Interviewer: The starting design is an antibody Fv against the transcription antitermination protein NusB from a gammaproteobacterium.

Target: MSLKPSHRRKARHYAVQAIYQWQMSGNELADIENQFIETINPKKVEVPFFLELLRGTLTQLNELDETIKPHVDREVDLIDPVERAILRLSVFELSQRHDIPYKVVINEALELAKIFGAEEGHKYVNGVLDKVAKQLRPLEIRT

Starting design: VH: QITLKESGPTLVKPTQTLTLTCTVSGFSLTKYGVHWIRQPPGKALEWLGVIWSNGNKQYNAAFMSRLTITKDNSKNQVVLTMNNMDPVDTATYYCARTSSKIVQLVYWGQGTLVTVSS VL: DIQMTQSPSSLSASVGDRVTITCKASQDVVLMLAWYQQKPGKAPKLLIYDVDRRFTGVPDRFSGSGYGTDFTFTISSLQPEDIATYFCQQNLLGRYTFGQGTKLEIK

Co-folded model of the target and the binder:
Amino acid sequence: MSLKPSHRRKARHYAVQAIYQWQMSGNELADIENQFIETINPKKVEVPFFLELLRGTLTQLNELDETIKPHVDREVDLIDPVERAILRLSVFELSQRHDIPYKVVINEALELAKIFGAEEGHKYVNGVLDKVAKQLRPLEIRT
Amino acid sequence: QITLKESGPTLVKPTQTLTLTCTVSGFSLTKYGVHWIRQPPGKALEWLGVIWSNGNKQYNAAFMSRLTITKDNSKNQVVLTMNNMDPVDTATYYCARTSSKIVQLVYWGQGTLVTVSS
Amino acid sequence: DIQMTQSPSSLSASVGDRVTITCKASQDVVLMLAWYQQKPGKAPKLLIYDVDRRFTGVPDRFSGSGYGTDFTFTISSLQPEDIATYFCQQNLLGRYTFGQGTKLEIK
């Protein structure tokens, strides 16, 4: 079965929006998940990857935030909500999806920041993820 | 049955403050955010903002200096306050929410026309 | 803010005609694109969501397509009850922007 990068990219787009909605609304994961699954067209989006990203990020939130914390100059909850959602999702991928090269994870995070974030947000996201990648993927970076 | 209904004054003088109430039924304000949208006569809909289930708010940047959205969960009321009204603010004001199944606005109030004139 | 530009602003067609309305977003809206119908004096009604998915109860003559910034709404065979104004709408990150509308009239 061949993977389609555009379907995975769209899964990331929906995942960051679902995580953002969770951060802003305070709604339960199950309710947010249900709304997005019913909205998403599964012929255009890799739904299993969307669910992995959404569930994985929000069920491991404390561990992800502890990974981000040493590499930022403020509390994670004070980071801009869009950038915060992108960082949480991307650190989940870096920590749990070693089959995805770290350069791909960072590049996709930058594209998310350009689509969803304010100007300059992608530079912040890049700077933080470069540091996190050195921590989580040291062997991959040195090759 | 899910309903939203806007109420408040239909005529406001320039510089005055508009206060509109959206009274909801058939759902809890702790489960769904409520949006405010307006439509000037013959013109496009303009999203004003949202108050989320947890009380967090987001506003359209064009209005945020004079717009406040609050709610009372126990009274099933969401309140829009807009300061310094001007004749260009003449519009039909709607409150709305998404369905439980999709992220789009599905349930709309009937709207209330607010005229701003001397 | 993401701006939504519709074409045309008004349209006149005969019953049975195929009607096409276009909508252009100022940036990629990531499939978060909907179409609404609004009749005079009424609140908008959702027709199409997520670019091409028909909302419950919407007749199959209504359809949508597109991706990225360019979207199309089609009525395959215009009916008398379809007289209305039609809007596209994006809702990226739960923030909404509407097109200026297309007023549809029947000849």
């Amino acid at each position: 079965m061949s993977l389609k990068p555009s379907h995975r990219r769209k899964a990331r787009h929906y995942a960051v929006q679902a995580i953002y909605q969770w951060q802003m609304s305070g709604n339960e994961l199950a309710d947010i998940e249900n709304q997005f699954i019913e909205t998403i067209n599964p012929k255009k989006v890799e739904v299993p990857f969307f669910l992995e990203l959404l569930r994985g990020t929000l069920t491991q939130l404390n561990e992800l935030d502890e990974t981000i914390k040493p590499h930022v100059d403020r509390e994670v909850d004070l980071i801009d909500p869009v950038e915060r959602a992108i960082l949480r999702l991307s650190v989940f991928e870096l920590s749990q999806r070693h089959d995805i090269p770290y350069k791909v994870v960072i590049n996709e995070a930058l594209e998310l920041a350009k689509i969803f974030g304010a100007e300059e947000g992608h530079k912040y996201v890049n700077g933080v993820l470069d540091k996190v990648a050195k921590q989580l993927r040291p062997l991959e970076i040195r090759t | 049955q899910i309903t939203l209904k806007e109420s408040g004054p239909t005529l406001v003088k320039p510089t005055q403050t508009l206060t509109l109430t959206c009274t909801v039924s058939g759902f809890s304000l702790t489960k769904y955010g409520v949006h405010w949208i307006r439509q000037p006569p013959g013109k496009a809909l303009e999203w004003l903002g949202v108050i989320w289930s947890n009380g967090n708010k987001q506003y359209n940047a064009a209005f945020m200096s004079r717009l406040t959205i609050t709610k009372d969960n126990s009274k099933n009321q969401v309140v829009l306050t807009m300061n310094n009204m001007d004749p260009v603010d003449t519009a039909t004001y709607y409150c709305a929410r998404t369905s439980s199944k999709i992220v789009q606005l599905v349930y709309w109030g009937q709207g209330t026309l607010v005229t701003v004139s001397s | 803010d993401i701006q939504m530009t519709q074409s045309p602003s008004s349209l006149s067609a005969s019953v049975g005609d195929r009607v096409t309305i276009t909508c252009k977003a100022s940036q990629d809206v990531v499939l978060m694109l909907a179409w609404y119908q609004q009749k005079p004096g009424k609140a908008p009604k959702l027709l199409i969501y997520d670019v091409d998915r028909r909302f419950t109860g919407v007749p199959d003559r209504f359809s949508g397509s597109g991706y990225g910034t360019d979207f199309t709404f089609t009525i395959s065979s215009l009916q008398p009850e379809d007289i209305a104004t039609y809007f596209c709408q994006q809702n990226l990150l739960g923030r909404y922007t509407f097109g200026q509308g297309t007023k549809l009239e029947i000849k």

How does it sit?

Designer: With each chain numbered sequentially, heavy-chain CDR-H2 holds target Met24 and Ser25, while CDR-H3 meets the target helix from Gln35 to Thr39. The light-chain loops cover target Tyr14, Gln17 and Phe116 and reach Lys44. All structures and binding changes here are computed predictions, not experimental observations.

Interviewer: What happens in the first trial, light-chain D52T with L92H?

Designer: The pair is predicted to be strongly deleterious. Light-chain Asp52 forms a salt bridge with target Lys44, which threonine cannot replace, while histidine still rests against target Phe116 as leucine does. The lost charge pair is a plausible cause, but neither replacement is isolated.

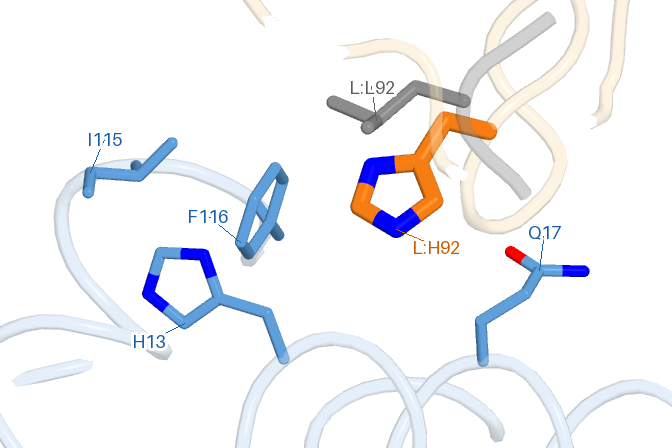
Light-chain L92H is shown with the old side chain gray, the new one orange, and target His13, Gln17, Ile115 and Phe116 blue. Throughout, dashed lines are the polar contacts of just the one model drawn; the text counts only contacts that most of the models share.

Interviewer: And heavy-chain W52L?

Designer: It is expected to reduce affinity. Leucine still contacts target Met24 and Ser25, but heavy-chain Asn54 loses its backbone-to-backbone hydrogen bond with that serine. The broad tryptophan ring may help position the loop.

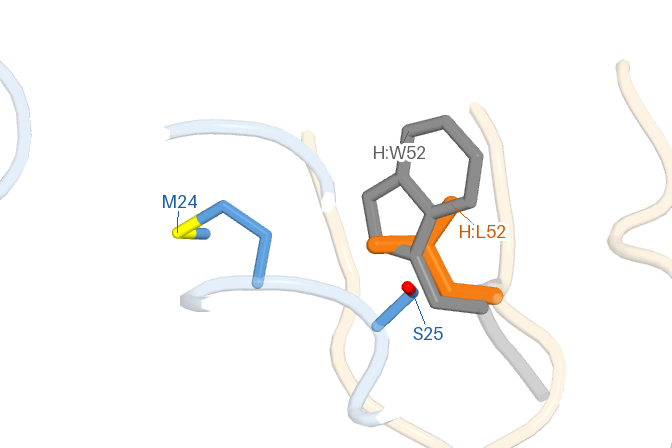
Heavy-chain W52L is shown beside target Met24 and Ser25.

Interviewer: What about heavy-chain N54D with light-chain L31I?

Designer: That is a far poorer predicted binder, in a different pose. Aspartate loses asparagine's hydrogen bonds to the backbone of target Met24 and Ser25, perhaps because its side chain cannot donate to carbonyls. Isoleucine keeps leucine's contact with target Tyr14 but trades Lys44 for Phe36 and Thr39.

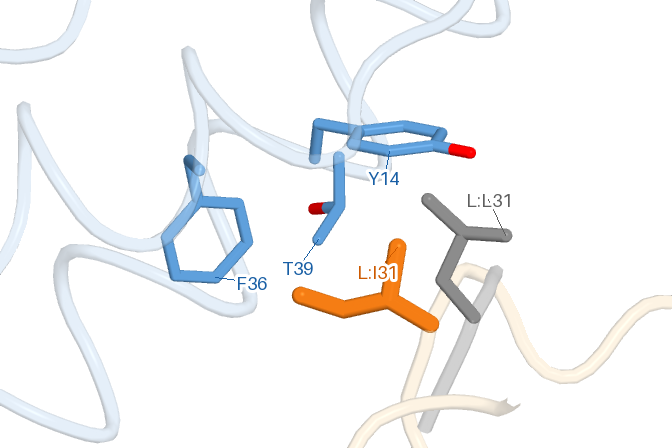
Light-chain L31I appears with target Tyr14, Phe36 and Thr39, the old binder laid onto the new pose.

Interviewer: How do light-chain D50S and L93R fare?

Designer: Together they are expected to reduce affinity sharply. Serine bonds to the backbone of target Thr39, giving up aspartate's hydrogen bond to Tyr14. Arginine retains target Phe116 but loses leucine's contacts with Gln17, Tyr20 and Val82. A charge probably suits that largely nonpolar patch poorly.

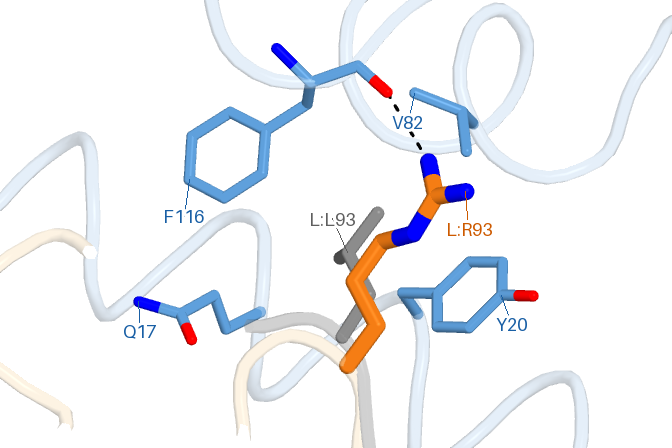
Light-chain L93R is shown among target Gln17, Tyr20, Val82 and Phe116.

Interviewer: And light-chain L31I alone?

Designer: It is predicted to be deleterious. Leucine lies against target Tyr14 and Lys44, whereas isoleucine, branching nearer the backbone, only grazes the tyrosine. The penalty is smaller than with heavy-chain N54D included, suggesting that replacement adds harm.

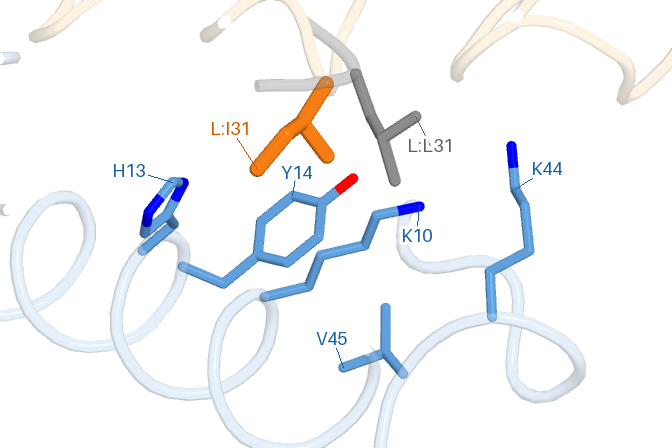
Light-chain L31I is shown with target Lys10, His13, Tyr14, Lys44 and Val45.

Interviewer: What of heavy-chain K101Q with V103H?

Designer: The variant is a much poorer predicted binder. Glutamine loosens lysine's contact with target Glu38. Histidine stays against target Gln35 and Phe36 and bonds to the former, but valine's backbone hydrogen bond to Thr39 disappears, as does the bond from heavy-chain Thr98 to target Gln35. The bulkier ring may displace the loop.

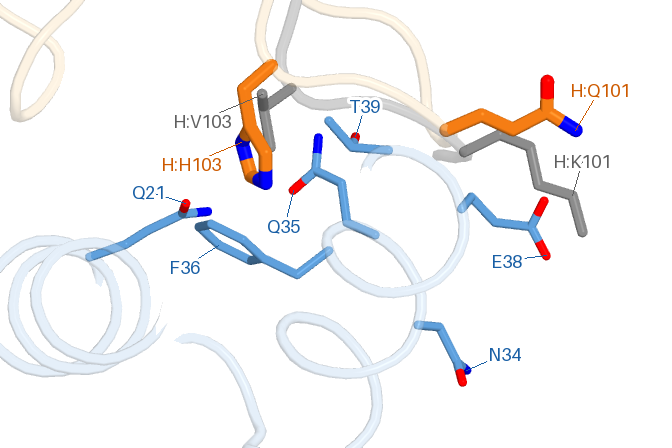
Heavy-chain V103H and K101Q appear with target Gln21, Asn34, Gln35, Phe36, Glu38 and Thr39.

Interviewer: And heavy-chain K31L with light-chain V51E?

Designer: The combination is predicted to be neutral. Lysine and leucine alike only skim target Asn27. The glutamate adds a salt bridge to target Lys44 where valine has no stable contact, but contacts lost elsewhere may offset it.

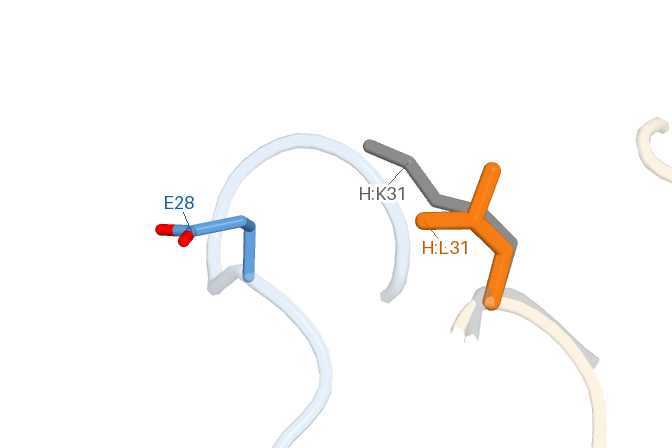
Heavy-chain K31L is shown near target Glu28.

Interviewer: What do heavy-chain S100N and light-chain L92G do?

Designer: They are expected to reduce affinity. The heavy-chain position is marginal to the interface either way, while glycine removes leucine's contact with target Phe116. That lost nonpolar surface seems the likelier cause.

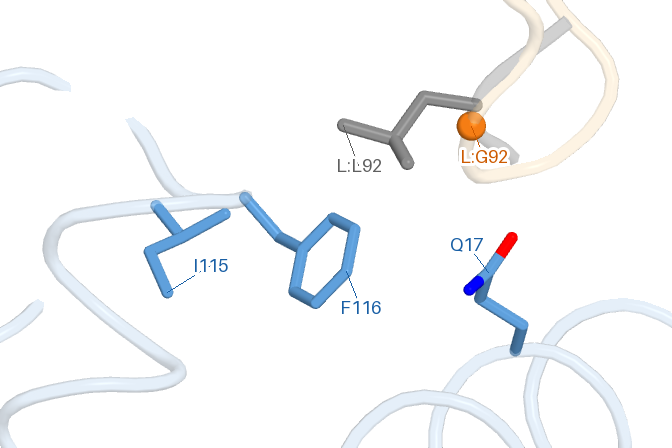
Light-chain L92G is shown with target Gln17, Ile115 and Phe116.

Interviewer: And light-chain Y49F, in the framework?

Designer: Predicted binding is essentially unchanged, so the starting design remains the incumbent. Either ring rests on target Thr39, suggesting the hydroxyl is dispensable.

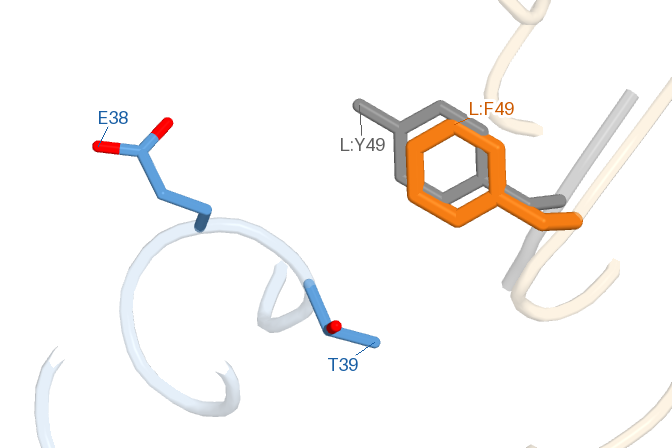
Light-chain Y49F is shown beside target Glu38 and Thr39.

Interviewer: How about light-chain M32F with L92I?

Designer: This is a better predicted binder and becomes the incumbent, carrying both replacements forward. Phenylalanine keeps methionine's contacts with target Tyr14 and Gln17 and adds His13 and Phe116. Isoleucine preserves leucine's contact with target Phe116, and the backbone of light-chain Asn91 gains a hydrogen bond to target Gln17. A ring plausibly suits these aromatic surroundings, though the trial cannot divide the credit.

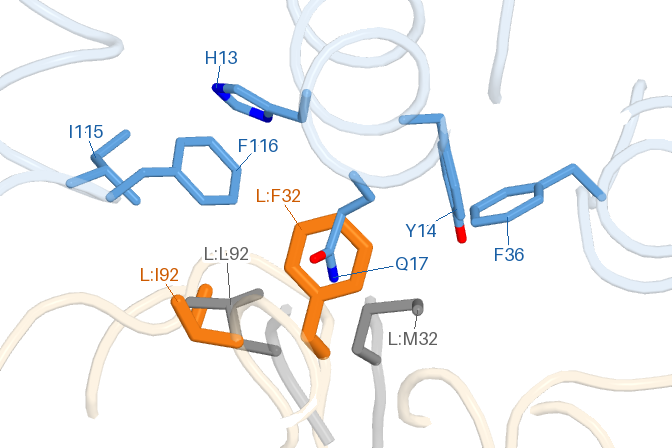
Light-chain M32F and L92I appear with target His13, Tyr14, Gln17, Phe36, Ile115 and Phe116.

Interviewer: On that incumbent, what about heavy-chain Q58V with light-chain D50Y?

Designer: They are predicted to be severely deleterious. In the incumbent, the glutamine hydrogen-bonds to target Tyr20 and the aspartate to target Tyr14. The variant cannot be placed reliably, so its contacts offer no explanation.

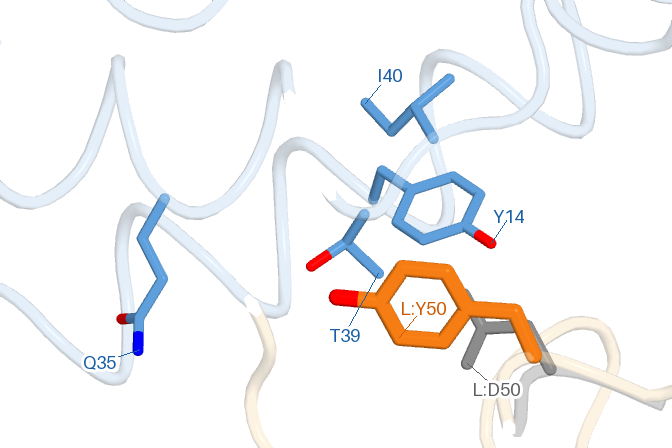
Light-chain D50Y, laid onto the earlier design's pose, appears with target Tyr14, Gln35, Thr39 and Ile40.

Interviewer: And light-chain D50Q?

Designer: It is a poorer predicted binder. Glutamine keeps the hydrogen bond to target Tyr14 and adds close contact with that ring and Thr39, so the contacts do not explain the decline.

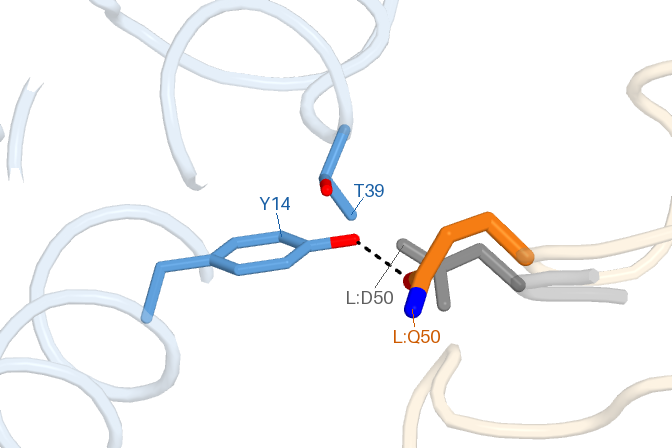
Light-chain D50Q is shown with target Tyr14 and Thr39.

Interviewer: What does heavy-chain I102L do?

Designer: It is predicted to be neutral and is not kept. Leucine adds contact with target Thr39, but the hydrogen bond to target Gln35 comes from the binder's backbone, which may be why either isomer serves.

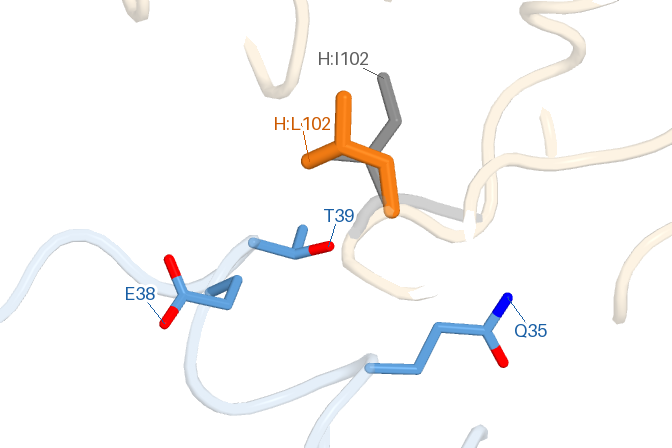
Heavy-chain I102L is shown with target Gln35, Glu38 and Thr39.

Interviewer: And heavy-chain N56S with light-chain Y49E?

Designer: Expected affinity falls steeply. The shorter serine loses asparagine's hydrogen bond to the backbone of target Met24, and neighbouring bonds to target Ser25 and Asn27 also go. Glutamate gives up tyrosine's contact with target Thr39. Either replacement could be responsible.

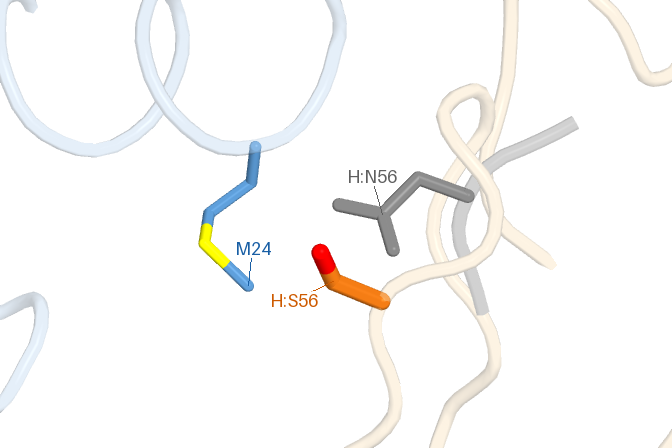
Heavy-chain N56S is shown beside target Met24.

Interviewer: How does light-chain D28F fare?

Designer: Its predicted effect is neutral, and the incumbent stands. The ring settles against target Ile115, which aspartate merely brushes, while light-chain Leu93 loses packing against target Gln17. Added contact at this edge seems to buy little.

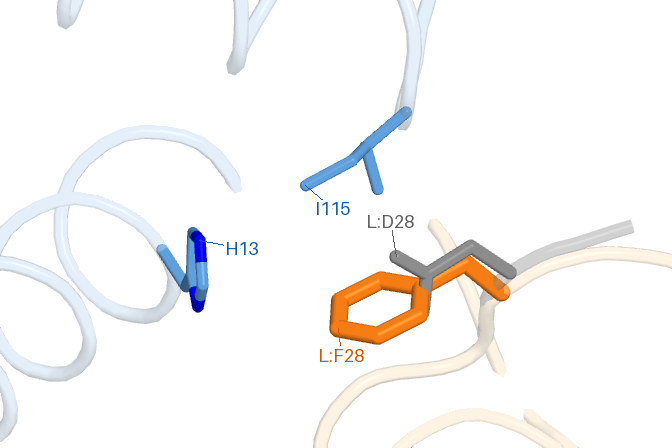
Light-chain D28F is shown with target His13 and Ile115.

Interviewer: And light-chain G94F?

Designer: It is expected to enhance affinity and is kept. Glycine scarcely reaches target Gln17, whereas phenylalanine lies against target Tyr20 and Gln21. Light-chain Leu93 again loses packing against target Gln17, but the new ring probably more than compensates by filling unused space.

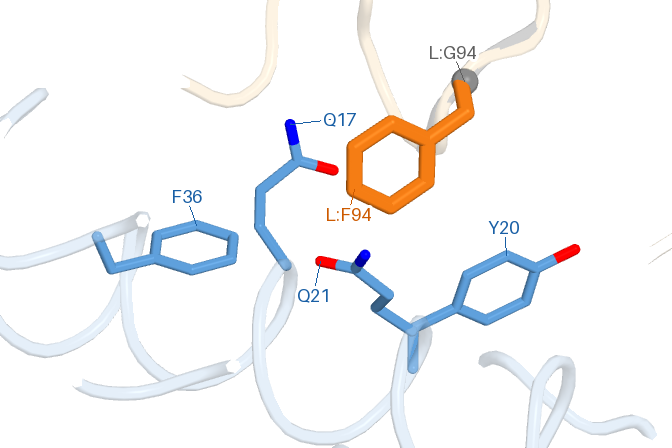
Light-chain G94F is shown with target Gln17, Tyr20, Gln21 and Phe36.

Interviewer: Which design ranks highest overall?

Designer: The one carrying light-chain M32F, L92I and G94F. It is a far better predicted binder than the start, with a confidently modelled interface.

Final design: VH: QITLKESGPTLVKPTQTLTLTCTVSGFSLTKYGVHWIRQPPGKALEWLGVIWSNGNKQYNAAFMSRLTITKDNSKNQVVLTMNNMDPVDTATYYCARTSSKIVQLVYWGQGTLVTVSS VL: DIQMTQSPSSLSASVGDRVTITCKASQDVVLFLAWYQQKPGKAPKLLIYDVDRRFTGVPDRFSGSGYGTDFTFTISSLQPEDIATYFCQQNILFRYTFGQGTKLEIK

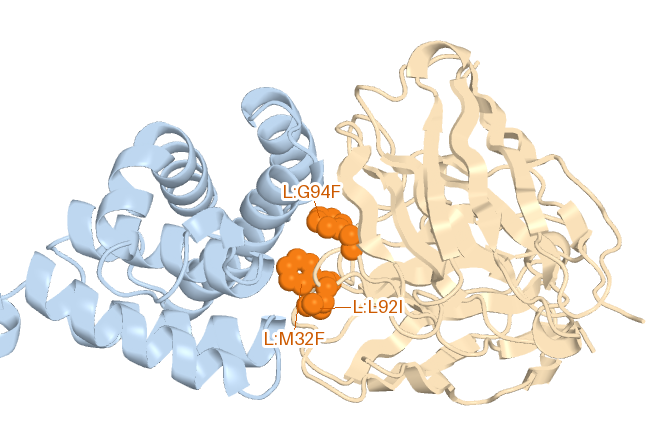
The whole final complex shows the target pale blue, the binder pale orange, and side chains differing from the start as orange spheres.

Interviewer: So what does this target want from a binder?

Designer: The predictions favor aromatic rings at light-chain 32, against target His13, Tyr14 and Phe116, and at light-chain 94, against target Tyr20 and Gln21. They also favor aliphatic side chains at light-chain 92 and 93, leucine at light-chain 31, a ring at light-chain 49 and tryptophan at heavy-chain 52.

Among polar contacts, they favor keeping heavy-chain Asn54 and Asn56 on the target backbone around Met24, heavy-chain Gln58 on target Tyr20, and light-chain Asp50 and Asp52 on target Tyr14 and Lys44 respectively. Compact heavy-chain Val103 appears to suit the target helix around Gln35.

They disfavor adding charge at light-chain 49 or 93 or heavy-chain 54, removing the side chain at light-chain 92, and replacing light-chain Asp50. Many of these preferences rest on paired replacements, so the firmest are those isolated at heavy-chain 52 and light-chain 31, 50 and 94.